User: The target is an Rrf2 family transcriptional regulator from Candidatus Sungbacteria.

Target sequence: MRHSKESKGMRRKIDYAIILVDRLKRAKELFVDVSVVAHESLLPYAFLEKVAQELKRKGLLESKRGAGGGYRLAKTHRKVSTGEIINLFYRPYEVCPLLRNKKGR

Starting minibinder: SDEELDEDIDELYDQAEYLVARGGDKDAIAYIFARIAEEIAIKRGMPEEKANKQYLKALVSEKFKEKVDKLLKKNGNIKDVAEELAEEFMANQ

Here is the predicted structure of the unmutated complex.
């Protein structure tokens, strides 16, 4: 059995990803600095930035440098579901079989 | 440890308050409440594996999402809603 800390770390990452993505959905096409999200949600900036970078690597987010920069949802993912976010972290290992069977039942 | 569970639950409550106050997506709100219910159930003695199974079941349940929405409209107290959902997780073992 793996240690609960490893499982807990993955869960915290998913929790933060959901908060971040929900905030970016409300910003629509605008880039949002992670510091703004951290301040609003009371989440640790450094960890939230790591999550944003990971979501960018996975193709969910895009970033912009400089004034007015930050992160936003990639155009094709503006309607991403919570289930799709969770699956980004479990692929290719498929550790959550119930989420894999999303045909309505 | 009990202290780690309490800190995790407190952080999740902050996340739930944030999402509810800002009109967050119903799926995101349901996710956070499933997470809180799981942690409360574990704190109250439910085996972690069983609590996790209830959490995963809740994530794919439209009935659970509807219940969270209905409870929040009926009772605006996030803590009371989360505790009721945790009791249901424990009852369904």
């Amino acid at each position: 059995m793996r240690h609960s800390k490893e499982s807990k770390g993955m869960r915290r990452k998913i929790d933060y990803a959901i908060i971040l993505v929900d905030r970016l959905k409300r910003a629509k096409e605008l880039f949002v600095d992670v510091s703004v999200v951290a301040h609003e949600s009371l989440l640790p900036y450094a960890f939230l930035e790591k999550v944003a970078q990971e979501l960018k690597r996975k193709g969910l987010l895009e970033s912009k440098r400089g004034a007015g920069g930050g992160y936003r949802l990639a155009k094709t993912h503006r309607k991403v579901s919570t289930g799709e976010i969770i699956n980004l972290f479990y692929r290719p290992y498929e550790v959550c079989p119930l989420l894999r069977n999303k045909k309505g039942r | 440890s009990d202290e780690e569970l309490d800190e995790d639950i407190d952080e999740l409550y902050d996340q739930a308050e944030y999402l509810v106050a800002r009109g967050g997506d119903k799926d995101a709100i349901a996710y956070i409440f499933a997470r809180i219910a799981e942690e409360i159930a574990i704190k109250r003695g439910m085996p972690e594996e069983k609590a996790n199974k209830q959490y995963l079941k809740a994530l794919v349940s439209e009935k659970f999402k509807e219940k969270v929405d209905k409870l929040l409209k009926k009772n605006g107290n996030i803590k009371d809603v989360a505790e009721e959902l945790a009791e249901e997780f424990m009852a369904n073992q």

Reply: All structures and binding effects discussed here are computed predictions, not laboratory measurements.

User: Does the first step, Asn52→Arg, gain or lose affinity compared with the starting binder?

Reply: It gains predicted affinity and becomes the baseline. Asn52, in the binder's third helix, only grazes target Arg11. The longer arginine reaches a hydrogen bond with target Tyr90, though it brings positive charge near Arg11. Binder Arg22 also loses its contacts with target Arg23 and Arg26, so reduced repulsion there may contribute.

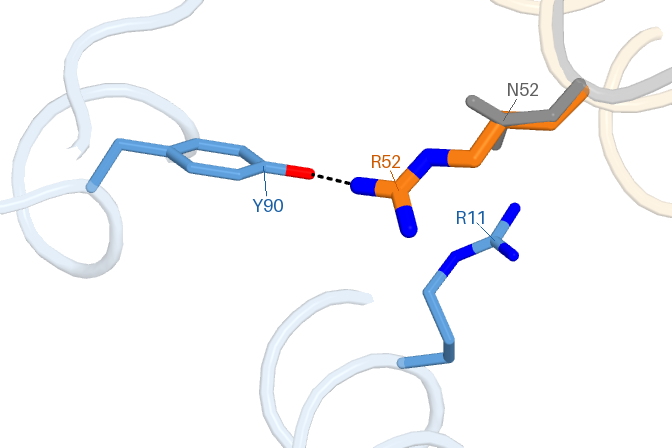
Asn52→Arg, with the old side chain in gray, the new one in orange, and target Arg11 and Tyr90 in blue. Each close-up shows one of several predicted models, with close polar atoms joined by dashes; the text goes by what most predictions agree on, which may be fewer bonds.

User: Is binding increased, decreased or unchanged by Arg22→Ser?

Reply: Increased, in the prediction, and the mutation is carried forward. This first-helix position gives up packing and a salt bridge with target Glu40 but gains hydrogen bonds to target Arg26, including one involving the backbone. A small, neutral, polar residue probably suits the nearby target arginines better than another positive charge.

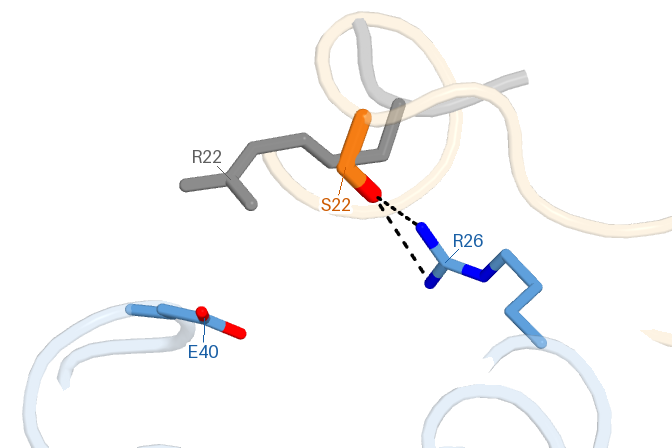
Arg22→Ser beside target Arg26 and Glu40.

User: Does Asp27→Glu/Ala28→Val/Ile32→Phe disrupt association with the target?

Reply: No, association is predicted to improve, and all three second-helix mutations join the baseline. Glu27 packs and hydrogen-bonds with target Thr82 as aspartate does, though without the bond to its backbone. Val28 keeps alanine's contact with target Asp22 and adds Ile18. Where Ile32 only brushes target Ile19, Phe32 rests against both Asp15 and Ile19. Binder Glu11 and Leu19 lose packing, but the larger hydrophobic groups plausibly fill the interface better. This step alone cannot divide the credit.

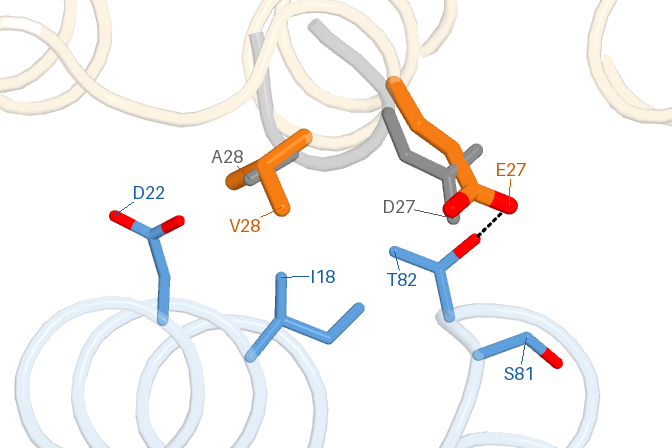
Ala28→Val and Asp27→Glu with target Ile18, Asp22, Ser81 and Thr82.

User: Is Val60→Ser worse at binding than the baseline?

Reply: No, their predicted binding is comparable, and the baseline stays. Val60, in the third helix, has only marginal contact with target Leu99, and serine has no lasting contact. There seems to be little hydrophobic packing to lose.

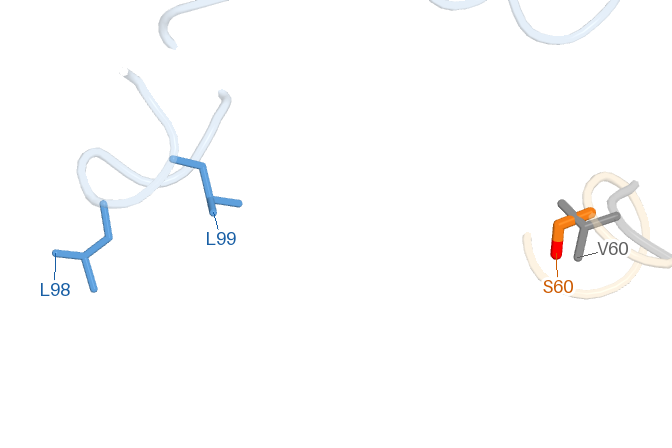
Val60→Ser near target Leu98 and Leu99.

User: Would the binder lose grip with Tyr55→Ala?

Reply: Yes, its grip is expected to loosen, so Tyr55 stays. This third-helix tyrosine only skims target Arg11 and Ile86, and alanine reaches neither. Binder Tyr18 loses its packing with target Ile19, while binder Glu39 and Arg52 gain contacts. These changes do not clearly explain the loss; the ring may help support the binder's own helices.

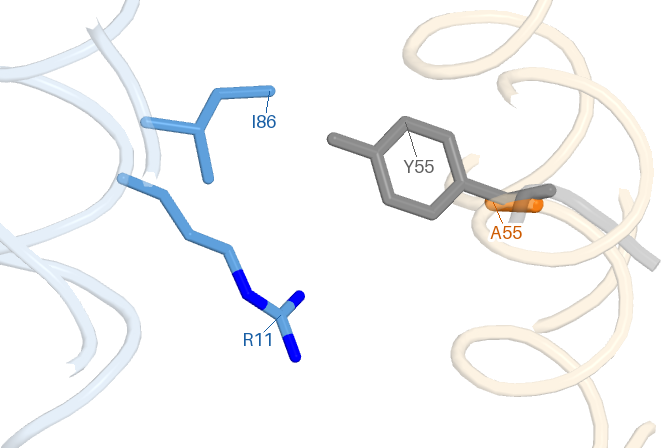
Tyr55→Ala with target Arg11 and Ile86.

User: Does Phe32→Leu gain or lose affinity?

Reply: It loses a great deal of predicted affinity and is dropped. The ring lies against target Asp15 and Ile19, whereas leucine finds no stable partner. Binder Tyr18 also comes off target Ile19, and binder Ser22 loses its hydrogen bonds to target Arg26. Hydrophobicity alone appears insufficient here: the reach and flat face of phenylalanine probably matter.

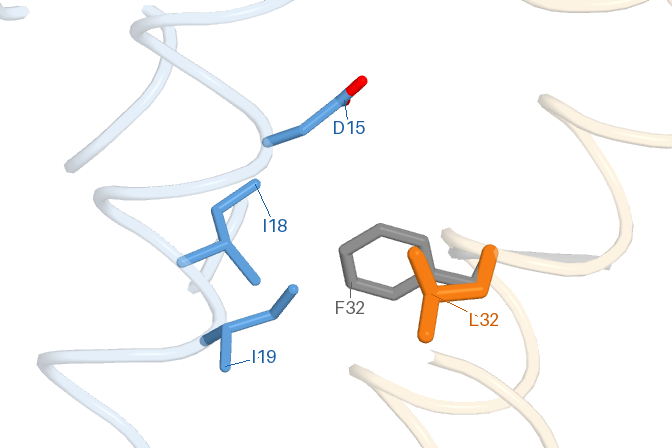
Phe32→Leu with target Asp15, Ile18 and Ile19.

User: How would you classify the effect of Ser22→Tyr/Gly24→Tyr/Phe32→Lys on binding?

Reply: Predicted binding is greatly decreased, so the baseline stands. Tyr22 trades serine's bonds to target Arg26 for a hydrogen bond to His39 and packing with Glu40. In the binder's loop, Gly24 hardly meets the target, while Tyr24 engages target Arg23 and Glu40. Lys32 replaces aromatic packing with a salt bridge to target Asp15. The binder shifts, and its Asp8 and Glu11 lose their salt bridges. Removing Phe32 is a likely contributor, though the tyrosines may share the blame.

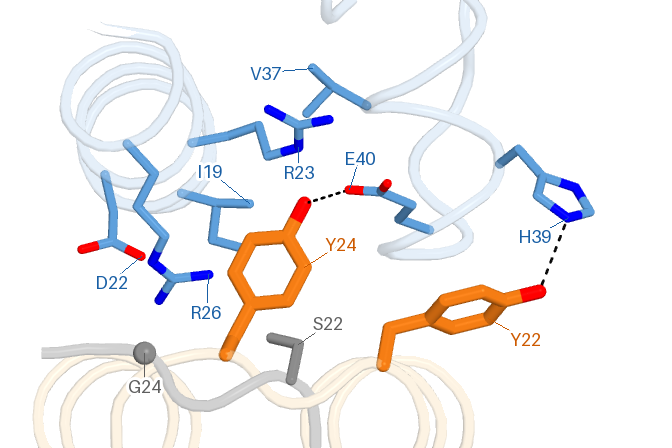
Gly24→Tyr and Ser22→Tyr among target residues including Arg23, Arg26, His39 and Glu40.

User: Does Asp8→Gln disrupt association?

Reply: No, modelled association is essentially unaffected, and the baseline keeps Asp8. This first-helix aspartate forms salt bridges with target Lys8 and Arg12, while neutral glutamine holds neither. The contacts do not explain the tolerance, although salt bridges exposed to water often bring little net benefit.

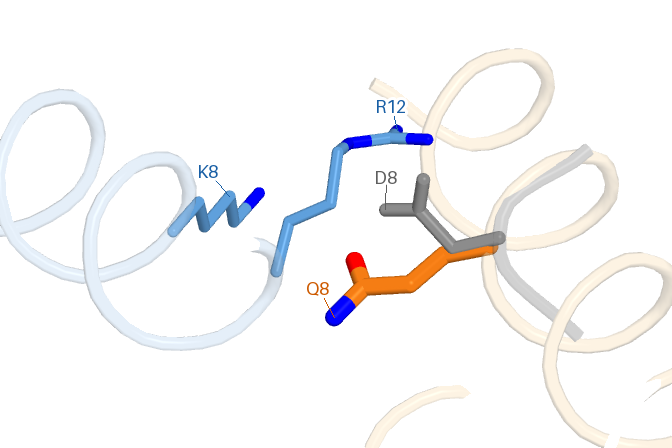
Asp8→Gln beside target Lys8 and Arg12.

User: Does Leu56→Glu bind worse than the baseline?

Reply: No, the two are predicted to be comparable, and Leu56 remains. From the third helix, leucine sits against target Cys96 and Leu99; glutamate meets Pro97 instead, and binder Arg52 adds packing with target Arg11. The new contacts may offset the old, or this patch may contribute little.

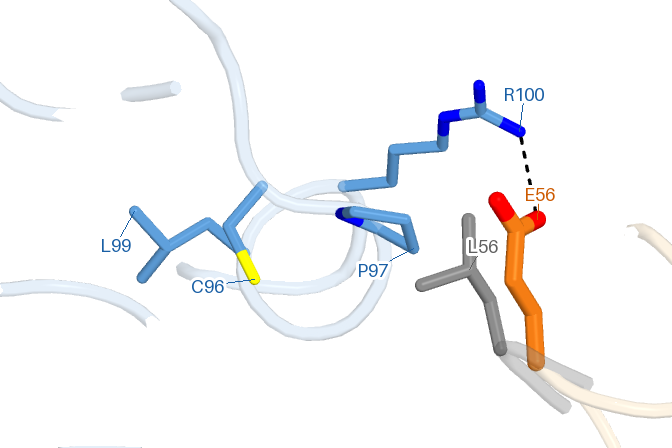
Leu56→Glu with target Cys96, Pro97, Leu99 and Arg100.

User: If Phe32→Ile were made, would the binder lose grip?

Reply: Yes, its computed grip loosens, so Phe32 is retained. Restoring the original isoleucine replaces packing against target Asp15 and Ile19 with a glancing touch on Ile19, although binder Glu11 regains packing with target Tyr16. Because binder Glu27 and Val28 remain, this step isolates a benefit from phenylalanine, probably its fuller coverage of the target helix.

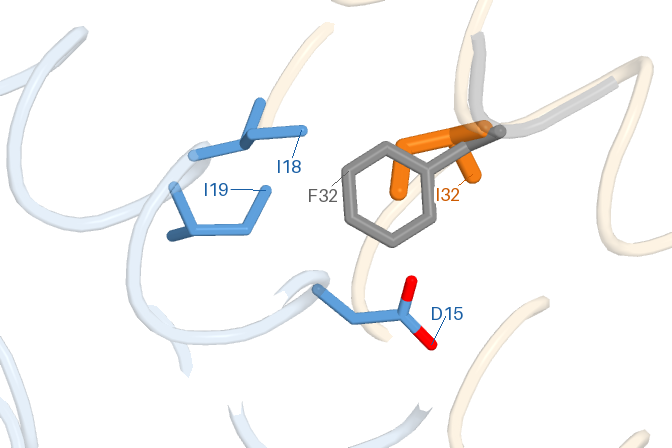
Phe32→Ile with target Asp15, Ile18 and Ile19.

User: Is affinity gained or lost with Gln15→Leu?

Reply: Neither; predicted affinity is conserved, and the mutation is not adopted. Both side chains reach from the first helix to target Ile19 and Leu43. Binder Glu11, Leu19 and Phe32 gain some packing without a clear benefit. Glutamine's carbon chain may already provide what this hydrophobic patch needs.

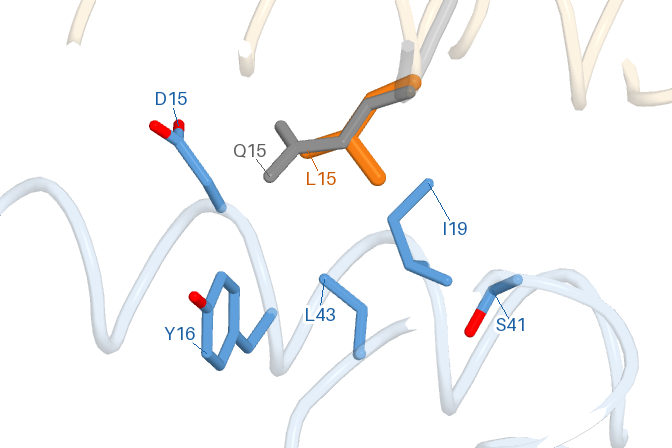
Gln15→Leu with target Asp15, Tyr16, Ile19, Ser41 and Leu43.

User: Does Leu59→Ala leave binding increased, decreased or unchanged?

Reply: Decreased, according to the prediction, so Leu59 stays. This third-helix leucine only grazes target Ile86, and alanine is similarly marginal near Thr82 and Ile86, so direct contacts explain little. Elsewhere, despite some added contacts, binder Tyr18 loses target Ile19 and binder Asp25 approaches the like charge of target Asp22. Leucine may help position the binding face.

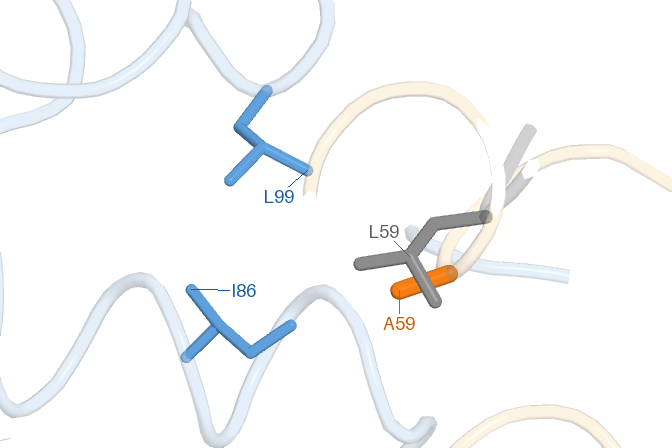
Leu59→Ala near target Ile86 and Leu99.

User: Is association disrupted by Asp25→Asn/Phe32→Leu/Glu48→Asp?

Reply: Yes, severely in the prediction, and none is kept. Binder loop residue 25 loses its backbone hydrogen bond with target Asp22, and Leu32 scarcely reaches target Ile19. In the third helix, the shorter Asp48 loses glutamate's salt bridge to target Lys5. Binder Tyr18 also lets go of target Ile19 and Arg26. Phe32→Leu is very damaging alone, so the cost of the other two mutations is uncertain.

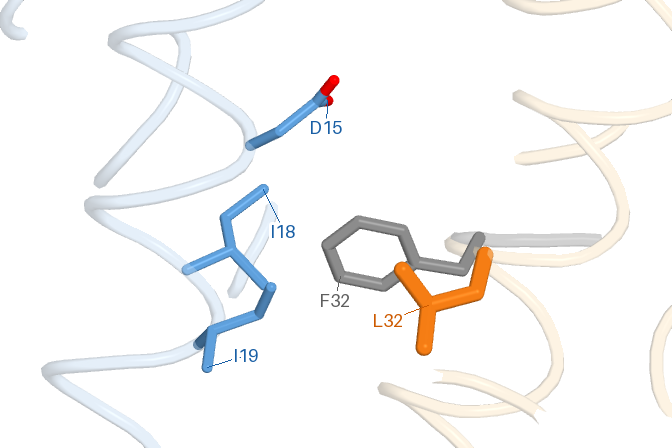
Phe32→Leu from this combination, with target Asp15, Ile18 and Ile19.

User: Is Leu12→Tyr/Ser22→Glu/Arg35→Asp worse at binding than the baseline?

Reply: Yes, it is predicted to be far worse and is set aside. The binder cannot be placed reliably, so its new contacts are unknown. In the baseline, Leu12 brushes target Asp15, Ser22 bonds to target Arg26, and Arg35 forms a salt bridge with target Asp15. Reversing that last charge could repel Asp15, and tyrosine could crowd it, but neither effect is isolated.

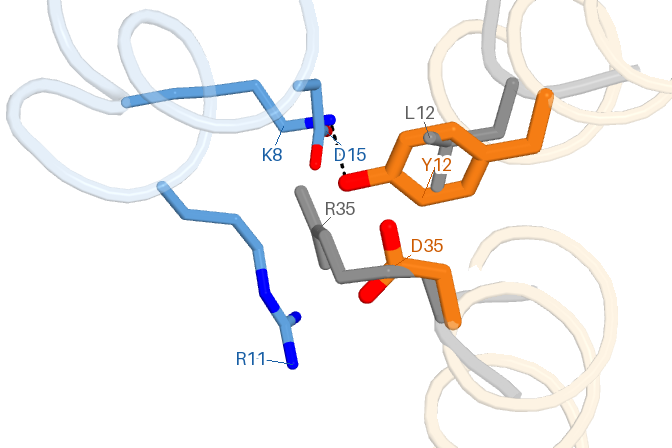
Arg35→Asp and Leu12→Tyr with target Lys8, Arg11 and Asp15.

User: Would Arg35→Ile loosen the binder's grip?

Reply: Yes, the predicted grip weakens, and Arg35 remains. Isoleucine preserves this second-helix position's packing with target Arg11 and removes the like-charge pairing there, but gives up the salt bridge to target Asp15. That suggests the bridge is worth more than the repulsion costs.

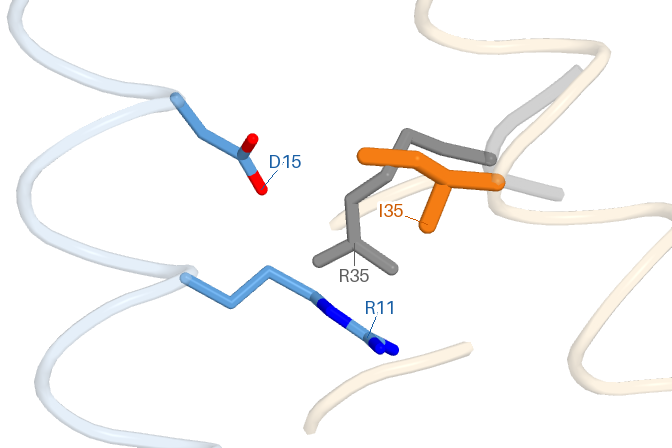
Arg35→Ile beside target Arg11 and Asp15.

User: Does Glu11→Ile/Tyr18→Glu/Ile78→Tyr gain or lose affinity?

Reply: It suffers a large loss of computed affinity, leaving the baseline in place. Ile11 exchanges glutamate's salt bridge to target Arg12 and hydrogen bond to Tyr16 for packing with Leu43. Also in the first helix, Tyr18 covers target Ile19, Glu40 and Ser41 and bonds to Arg26, whereas Glu18 merely brushes Arg26. Position 78, in the fifth helix, has no steady target contact either way. The binder shifts, and its Ser22 loses its bonds to target Arg26. Replacing the ring with an acid near target Glu40 is one plausible cause.

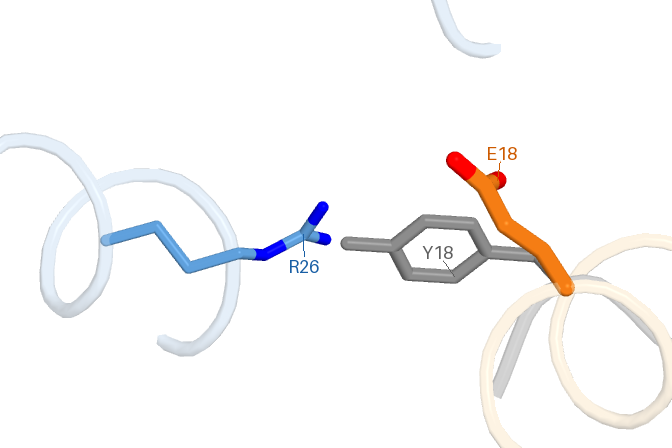
Tyr18→Glu near target Arg26, with the old binder laid onto the new pose.

User: Classify the effect of Asp8→Trp/Leu12→Lys/Tyr18→Ser on binding.

Reply: Predicted binding is sharply decreased, and these first-helix mutations are not kept. Trp8 packs against target Lys8 and Arg12 in place of the salt bridges, and Lys12 turns leucine's faint contact with target Asp15 into packing and a salt bridge. Ser18 retains only traces of tyrosine's contacts with target Glu40 and Ser41, and binder Ser22 loses a bond to target Arg26. Both variants lacking Tyr18 fare badly, which suggests the ring matters, though neither changes it alone.

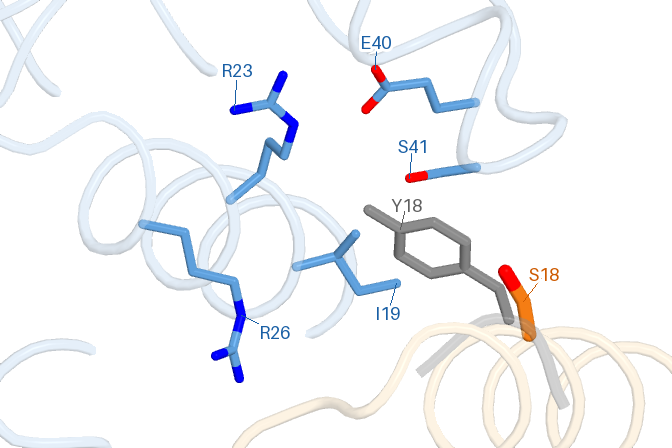
Tyr18→Ser with target Ile19, Arg23, Arg26, Glu40 and Ser41.

User: Which design is best overall?

Reply: The baseline from the third step, Arg22→Ser/Asp27→Glu/Ala28→Val/Ile32→Phe/Asn52→Arg. It is predicted to bind far better than the start, with a confidently modelled interface.

Final sequence: SDEELDEDIDELYDQAEYLVASGGDKEVIAYFFARIAEEIAIKRGMPEEKARKQYLKALVSEKFKEKVDKLLKKNGNIKDVAEELAEEFMANQ

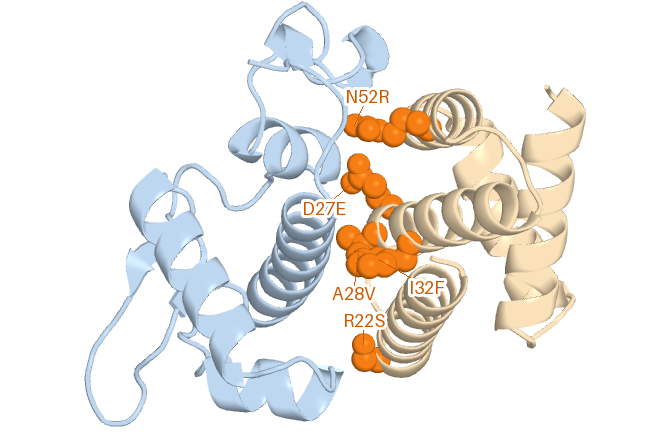
The final complex, with the target in pale blue, the binder in pale orange, and side chains that differ from the start as orange spheres.

User: What does this target want from a binder?

Reply: The predictions favor close packing around target Asp15, Ile18 and Ile19, bordered by polar contacts. The clearest preferences are binder Phe32 against target Asp15 and Ile19, and binder Arg35 paired with Asp15. They also favor a small polar Ser22 by target Arg26 and a long, positive Arg52, which in the final model pairs with target Glu6 rather than Tyr90. The binder's aromatic Tyr18, hydrophobic Val28 and hydrogen-bonding Glu27 look useful, though that evidence comes from combined mutations. Binder Tyr31 bonds to target Asp15 and packs with Ile18 and Ile86, but is untested.

The predictions argue against leucine or isoleucine at binder position 32, removing the positive charge at 35, and trimming Tyr55 or Leu59 to alanine, even though those two hardly touch the target. Binder positions 8, 15, 56 and 60 each tolerate the single mutation tried and appear to offer more freedom.